# Editing a minibinder against a Streptococcus uberis oxidoreductase

The target is an NAD(P)-dependent oxidoreductase from Streptococcus uberis, and the sequence used here may represent just one domain. The site comprises the edge of a β-sheet and an adjoining hydrophobic surface, bordered by helices bearing charged residues.

Target sequence: MKLLILGGNGFLGQELIQSAIKKDYDVTYLSRHSGNGAIFSHPKVTYLKGDIFHALSCDKEQTYDCVIDCVGTIHPKYLQSLNVDATKEAIILSQNLSIKHFVYISANSGFSSYLRSKEKAERMVKEKASSYLIVKPGLLFGPKRPMSLLLMFFFKNDPTITYLSISH

Starting minibinder, 64 residues: MSVEIISKGDNKAILFYNEDGEKKSIPIKVKELSKKGDKLKLEIYADSIEMVTIIVIEFIKLMV

Modelled complex:
Amino acid sequence: MKLLILGGNGFLGQELIQSAIKKDYDVTYLSRHSGNGAIFSHPKVTYLKGDIFHALSCDKEQTYDCVIDCVGTIHPKYLQSLNVDATKEAIILSQNLSIKHFVYISANSGFSSYLRSKEKAERMVKEKASSYLIVKPGLLFGPKRPMSLLLMFFFKNDPTITYLSISH
Amino acid sequence: MSVEIISKGDNKAILFYNEDGEKKSIPIKVKELSKKGDKLKLEIYADSIEMVTIIVIEFIKLMV
């Protein structure tokens, strides 16, 4: 199985890469910068430099069974661009590469404008992808979970940081 | 991998999967579940990062 992971250098992206290589899957991840952890050096993990708004340089001869879209933010300033517009570009990329299956990481918890942005993205996936999995994470807590790193919520000036949903 | 619907009104189901030769199960909340040939339409809630990775990795096997 060959996976394309968008936002693969984030917390969820790293966890998905780790789980995929345990299943002996081939993984390509798209990010502006390569990852530094041991999982990014694995022989079955391939780095693709870029971002979702400039991904049209992908080799058309490359085939993927599934795309996993982990791109998103909780920054109020970037909700439209990184949660809505980025999802539109991910769908266009999947169509250009003839990828049949689209996985979207949405949310079930967070402040209202964030949830509305994720719902807009969900509607685009449901309307445009013929085969999809939408996963809606709730509130995530624990010492080894992204929520234990709540300080990322305070990275207010970095639009490239990808968050899972936070809610009370 | 199999999914057993517990309560349709409450969107409750159990995901059964194999890990390291052992049968395992997790409770999941399923808003949408349909399969027509190789096409899937799935909408699933998750309460942890571990559940997200299990759901994604186990359900993408149905897509291929």

All structures and binding effects described here come from computation, and none has been measured experimentally.

At the outset, the binder's fourth strand pairs with the target's sheet: L40, L42, I44 and A46 make backbone hydrogen bonds along target Y132, I134, K136 and G138. The binder helix lies alongside, with V52, V56, I60 and M63 facing the hydrophobic surface. Each round edits the parent sequence, meaning the best binder so far.

## Round 1: K39→I

K39→I, at the beginning of the pairing strand, is predicted to stabilize the complex. The lysine rests against target S130, whereas the isoleucine meets target K100 and S131. Removing a positive charge near K100 may help, as may a residue that favors strand geometry. I39 is carried forward.

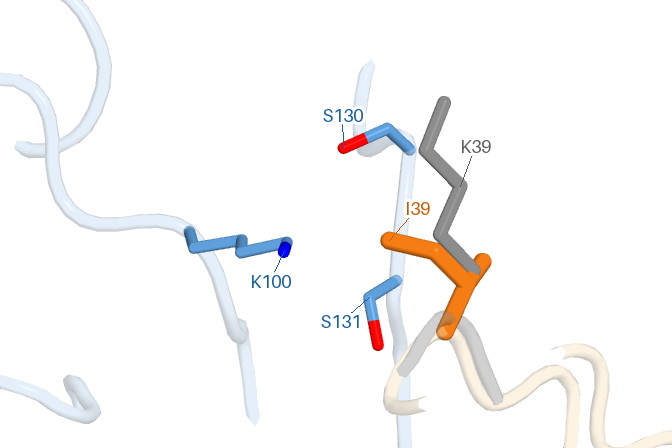
Binder edit K39→I, with the old side chain in gray, the new one in orange, and target K100, S130 and S131 in blue. Throughout, dashed lines are the polar contacts of just the one model drawn; some don't hold up in repeat predictions, and the text doesn't count them.

## Round 2: D47→N, T53→I, I57→R, F59→V

With D47→N, T53→I, I57→R and F59→V together, the modelled interface improves. On the helix, R57 retains the isoleucine's packing against target S19 and K23 and adds hydrogen bonds to S19 and, through backbone, Y25. These may outweigh its proximity to the positive K23.

Binder I53 offers target E15 and L16 a more hydrophobic surface than threonine does, and V59 settles against target L133, which the phenylalanine only grazes. Loop residue 47 stays peripheral. No single edit can be credited, and all four enter the parent sequence.

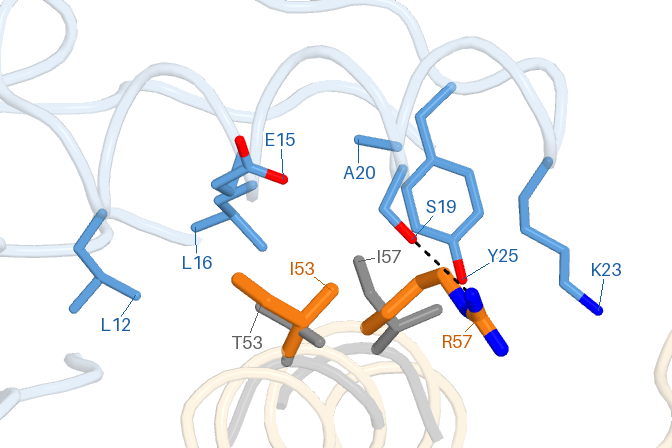
Binder edits I57→R and T53→I beside target E15, L16, S19, K23 and Y25.

## Round 3: E19→D, A46→E, I49→F, V52→F

The combination E19→D, A46→E, I49→F and V52→F is expected to reduce affinity sharply and is discarded. Binder V52 fits among target L12, V135 and P137. Phenylalanine reaches further, to target I105, while binder V56 loses target I68 and V103, suggesting that added bulk props the helix away from the sheet.

The other edits could also contribute. F49 adds contact with target E15, D19 moves its salt bridge from target K22 to K23, and E46 brings a charge to the strand's end, although backbone pairing survives.

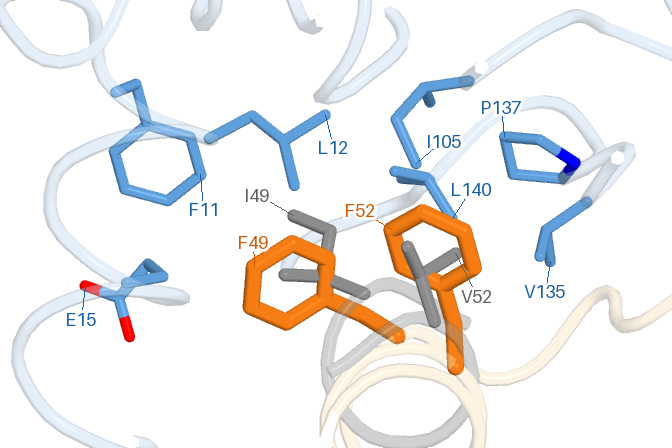
Binder edits I49→F and V52→F among target F11, L12, I105, V135 and P137.

## Round 4: I49→K

I49→K alone leaves predicted affinity essentially unchanged. Near the start of the helix, the lysine keeps contact with target F11 and exchanges L140 for E15. Its aliphatic stem probably substitutes adequately for isoleucine. The parent sequence keeps I49.

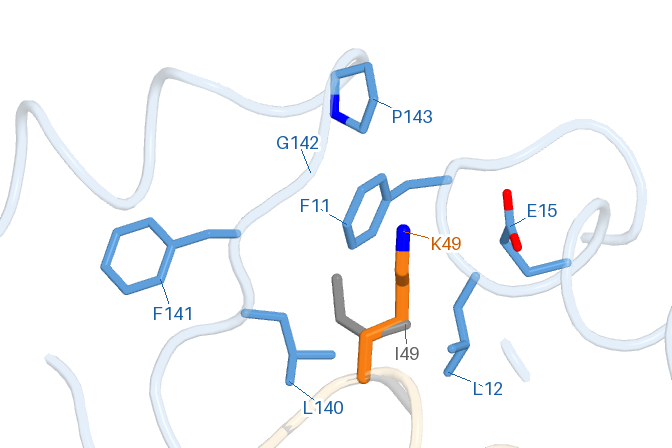
Binder edit I49→K with target F11, E15 and L140.

## Round 5: L40→I, K41→M, I53→E, R57→K

The modelled interface deteriorates with L40→I, K41→M, I53→E and R57→K. Both strand edits preserve their contacts, so suspicion falls on the helix. E53 gives up target L16 and places a carboxylate near target E15, while K57 lacks the arginine's hydrogen bond to target S19. Binder V56 also loses target I68 and V103. Repulsion and poorer packing are both plausible causes, and none of the edits is kept.

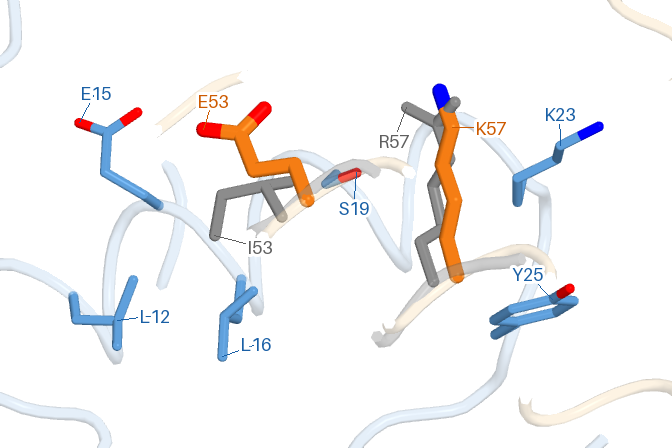
Binder edits R57→K and I53→E near target E15, L16, S19 and K23.

## Round 6: K61→E

K61→E makes little difference to the computed stability of the complex. Reversing this helix charge turns a like-charge encounter with target K23 into a salt bridge and adds a hydrogen bond to target Y25. However, binder N18 and R57 lose their backbone hydrogen bonds with those same residues, and I53 loses target L16. The gains and losses may cancel, and K61 stays.

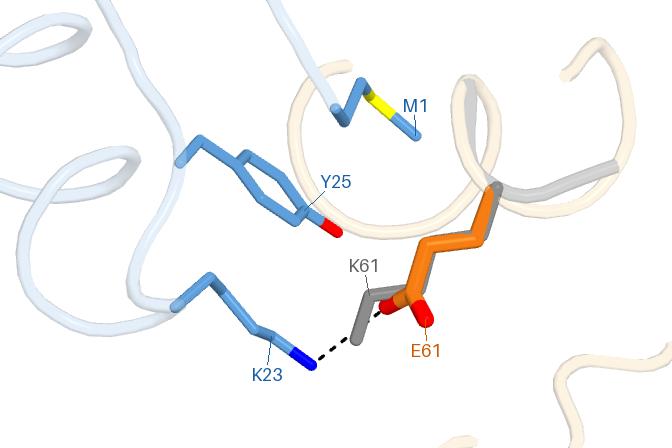
Binder edit K61→E with target M1, K23 and Y25.

## Round 7: D20→L, K41→V, I49→V, E58→Q

Together, D20→L, K41→V, I49→V and E58→Q are predicted to destabilize the complex severely. The binder can no longer be placed reliably, so there are no new contacts to explain the result. In the parent sequence, E58 forms a salt bridge with target K23, K41 lies against target Y132, I49 meets target F11 and L140, and D20 skims target K22. Neutralizing E58 is only one candidate cause. The set is rejected.

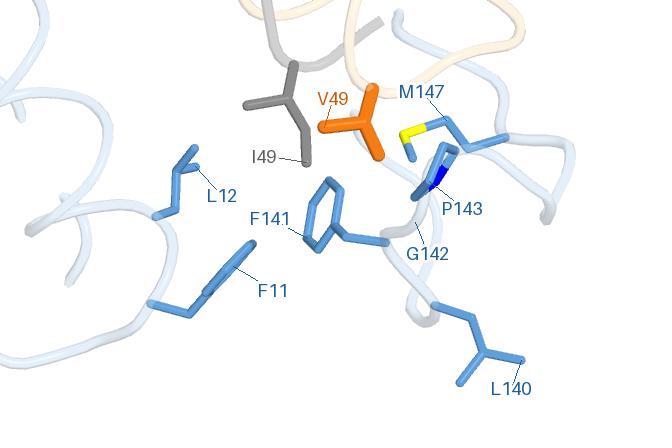
Binder edit I49→V with target F11, L12 and L140.

## Round 8: K61→R

After K61→R, the modelled interface is about as good as before. Arginine reproduces the lysine's packing against target M1 and Y25 and keeps a positive charge near target K23. With so little altered chemically, the result is unsurprising, and the parent sequence stands.

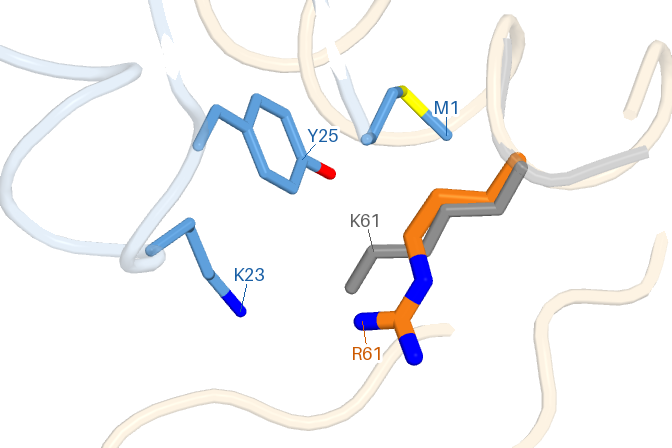
Binder edit K61→R beside target M1, K23 and Y25.

## Round 9: D38→N

D38→N is expected neither to enhance nor to reduce affinity appreciably. The loop aspartate forms a salt bridge with target K100, whereas asparagine only brushes target H101 and S131. Binder I39 also loses its contact with K100. This ion pair seems to be worth little, perhaps because water competes for it. The edit is not adopted.

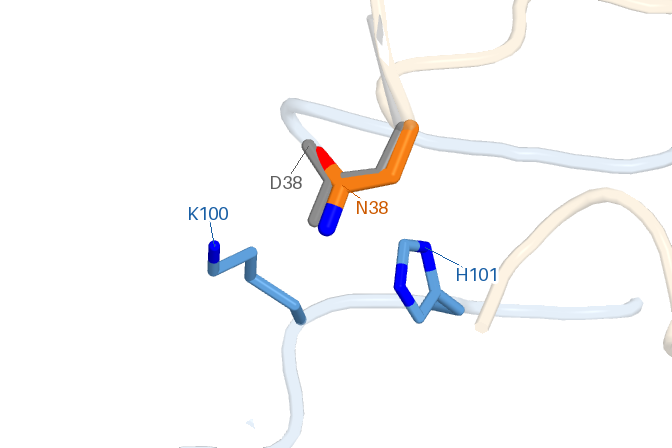
Binder edit D38→N near target K100 and H101.

## Round 10: I39→S

Predicted stability holds steady with I39→S. The small serine makes only glancing contact with target K100, S130 and S131, so the isoleucine's packing appears dispensable. This suggests that the gain in round 1 owes more to removing lysine than to adding a hydrophobic group. I39 remains in place.

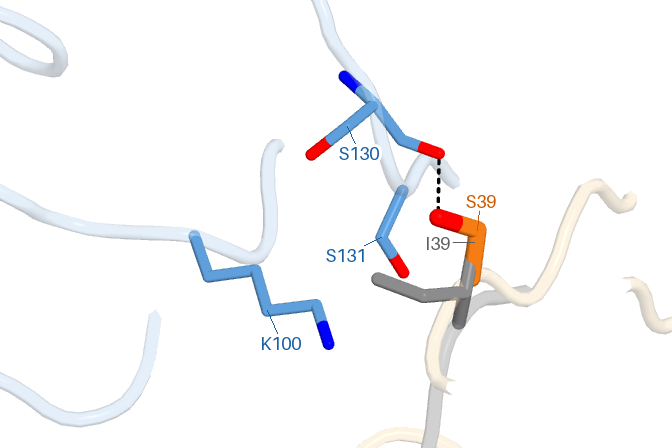
Binder edit I39→S with target K100, S130 and S131.

## Round 11: K41→R

K41→R has no clear effect on expected affinity. The arginine still lies against target Y132 and adds a hydrogen bond to the backbone of target K126. Meanwhile, binder E43 loses its salt bridge with target K136, possibly offsetting the new bond. The parent sequence retains K41.

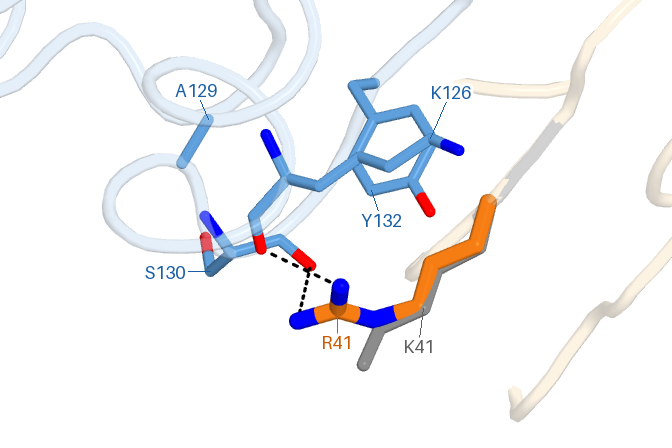
Binder edit K41→R beside target K126 and Y132.

## Round 12: E19→D, L40→V, Y45→L, R57→L

Introducing E19→D, L40→V, Y45→L and R57→L is predicted to destabilize the complex. L57 packs against target L16, S19, A20 and K23 but has neither of the arginine's hydrogen bonds, and D19 loses the salt bridge to target K22. The binder shifts, and its N18 loses the backbone bond to target K23. Since V40 and L45 keep their predecessors' contacts, weaker polar anchoring along this target helix is a reasonable explanation. All four edits are dropped.

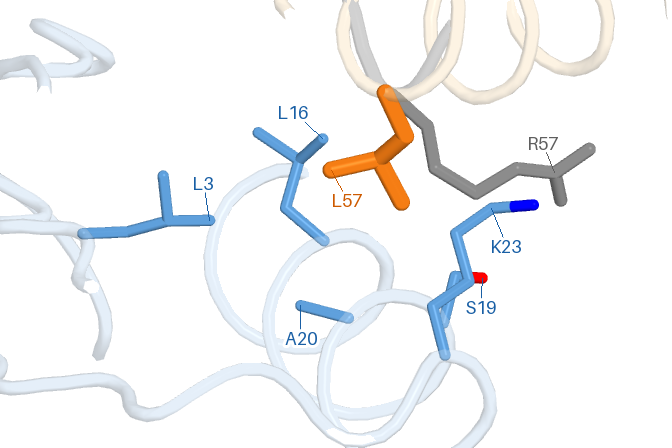
Binder edit R57→L, with the old binder laid onto the new pose, near target L16, S19, A20 and K23.

## Round 13: N18→E, R57→Q, I60→Q, M63→Q

With N18→E, R57→Q, I60→Q and M63→Q, the modelled interface deteriorates markedly. Near the helix end, I60 normally contacts target M1, L3, Y25 and C66, while M63 covers target C66, H101, Y132 and L133. The glutamines hydrogen-bond to target D65 and H101, respectively, but surrender most of that packing, probably a poor trade on a largely nonpolar surface.

The binder also shifts, E18 loses target K23, and Q57 retains only target Y25, so the blame cannot be apportioned. The parent sequence is unchanged.

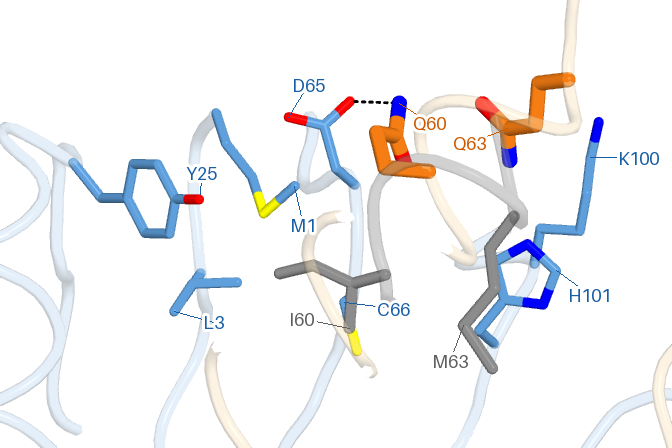
Binder edits I60→Q and M63→Q among target M1, L3, Y25, D65, C66 and H101.

## Round 14: D38→N, Y45→F, I49→L, V52→T

D38→N, Y45→F, I49→L and V52→T leave computed affinity roughly level. F45 keeps the tyrosine's contacts with target N108 and K136, and N38 again forfeits the salt bridge. L49 and T52 sit only loosely against the patch around target L12, though binder I55 gains target V135 and may compensate. Threonine is close to valine in size, which could explain why it is accommodated. Nothing is carried forward.

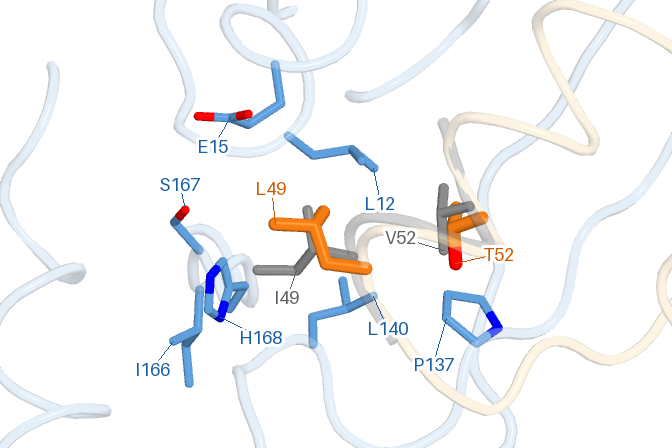
Binder edits I49→L and V52→T near target L12, E15, P137 and L140.

## Round 15: E19→Q, K41→N, K61→G, M63→F

The complex is predicted to be about equally stable with E19→Q, K41→N, K61→G and M63→F. F63 keeps target C66 and H101 and trades Y132 and L133 for V103, so another large hydrophobic residue appears to serve here. N41 stays against target Y132 and bonds to the backbone of target S130. Q19 loses the salt bridge to target K22 and G61 loses most of the lysine's contacts, suggesting that neither interaction is essential. The parent sequence is retained.

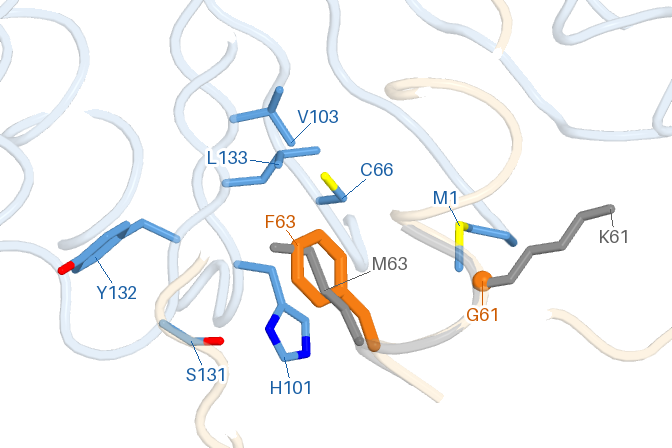
Binder edits M63→F and K61→G with target M1, C66, H101, V103, Y132 and L133.

## Round 16: D20→R, L42→H, Y45→A, I53→K

Expected affinity scarcely moves with D20→R, L42→H, Y45→A and I53→K. H42 loses side-chain contact with target L133 but preserves the backbone pairing, A45 hardly reaches target N108 and K136, and R20 finds no lasting partner. K53 leaves target L16 and forms a salt bridge with target E15, which may offset the lost packing. That reading fits the poorer result with glutamate here in round 5, although neither edit is tested alone. The set is not adopted.

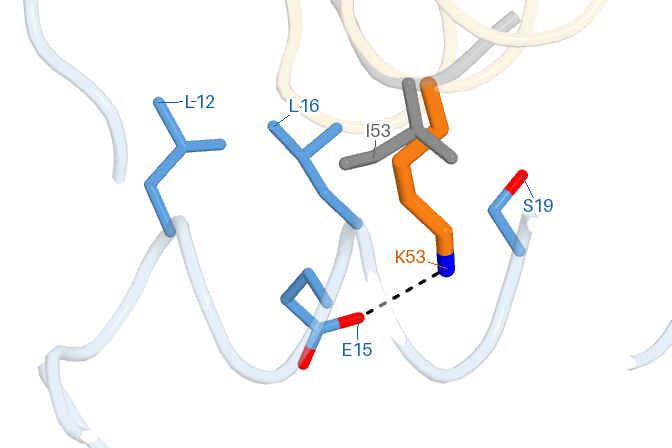
Binder edit I53→K beside target E15, L16 and S19.

## Round 17: L42→I, Y45→H, I53→M, R57→K

L42→I, Y45→H, I53→M and R57→K are together expected to reduce affinity. The local contacts explain this only partly: I42 preserves the pairing, H45 hydrogen-bonds to target N108, and M53 adds target L12. K57 still bonds to target S19 but loses target K23 and Y25. The binder shifts, its N-terminus meeting target I166 to H168 while its N18 loses target K23. Losing the arginine may contribute, and the edits are rejected.

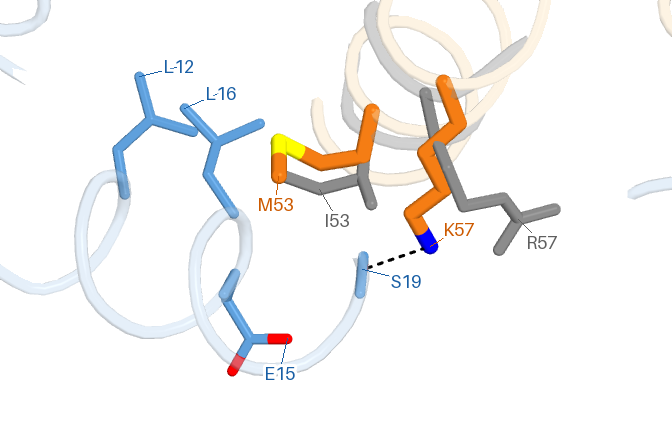
Binder edits I53→M and R57→K, with the old binder laid onto the new pose, near target L12, E15, L16 and S19.

## The resulting design and what this target wants

The best design is the parent sequence established in round 2, carrying K39→I, D47→N, T53→I, I57→R and F59→V. Its interface is confidently modelled, and its predicted binding is far better than that of the starting design.

Final sequence: MSVEIISKGDNKAILFYNEDGEKKSIPIKVKELSKKGDILKLEIYANSIEMVIIIVREVIKLMV

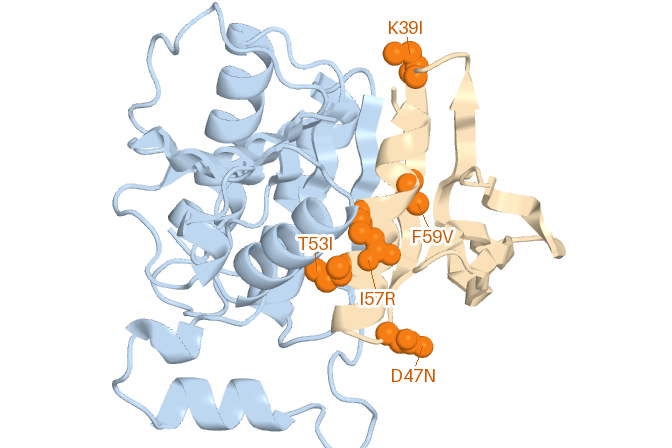
The whole final complex, with the target in pale blue, the binder in pale orange, and side chains that differ from the start as orange spheres.

The predictions favor a binder that extends the target's sheet through backbone bonds at positions 40, 42, 44 and 46. Side chains at binder positions 41, 42 and 45 have some latitude, and position 39, near target K100, does better with isoleucine or serine than with lysine.

On the binder helix, they favor compact residues at 52 and 56 and substantial hydrophobic ones at 60 and 63. Position 53 suits isoleucine and appears to accept lysine beside target E15. Arginine is the preferred residue at 57, where it bonds to target S19 and Y25. Every set that replaces it fares worse, although other edits always accompany the replacement. Keeping binder E58 opposite target K23 also looks prudent, whereas charge changes at binder positions 38, 49 and 61 make little difference.

The features to avoid, all inferred from combined edits, are a bulky aromatic at 52, an acid at 53, and polar replacements for the hydrophobic pair at 60 and 63.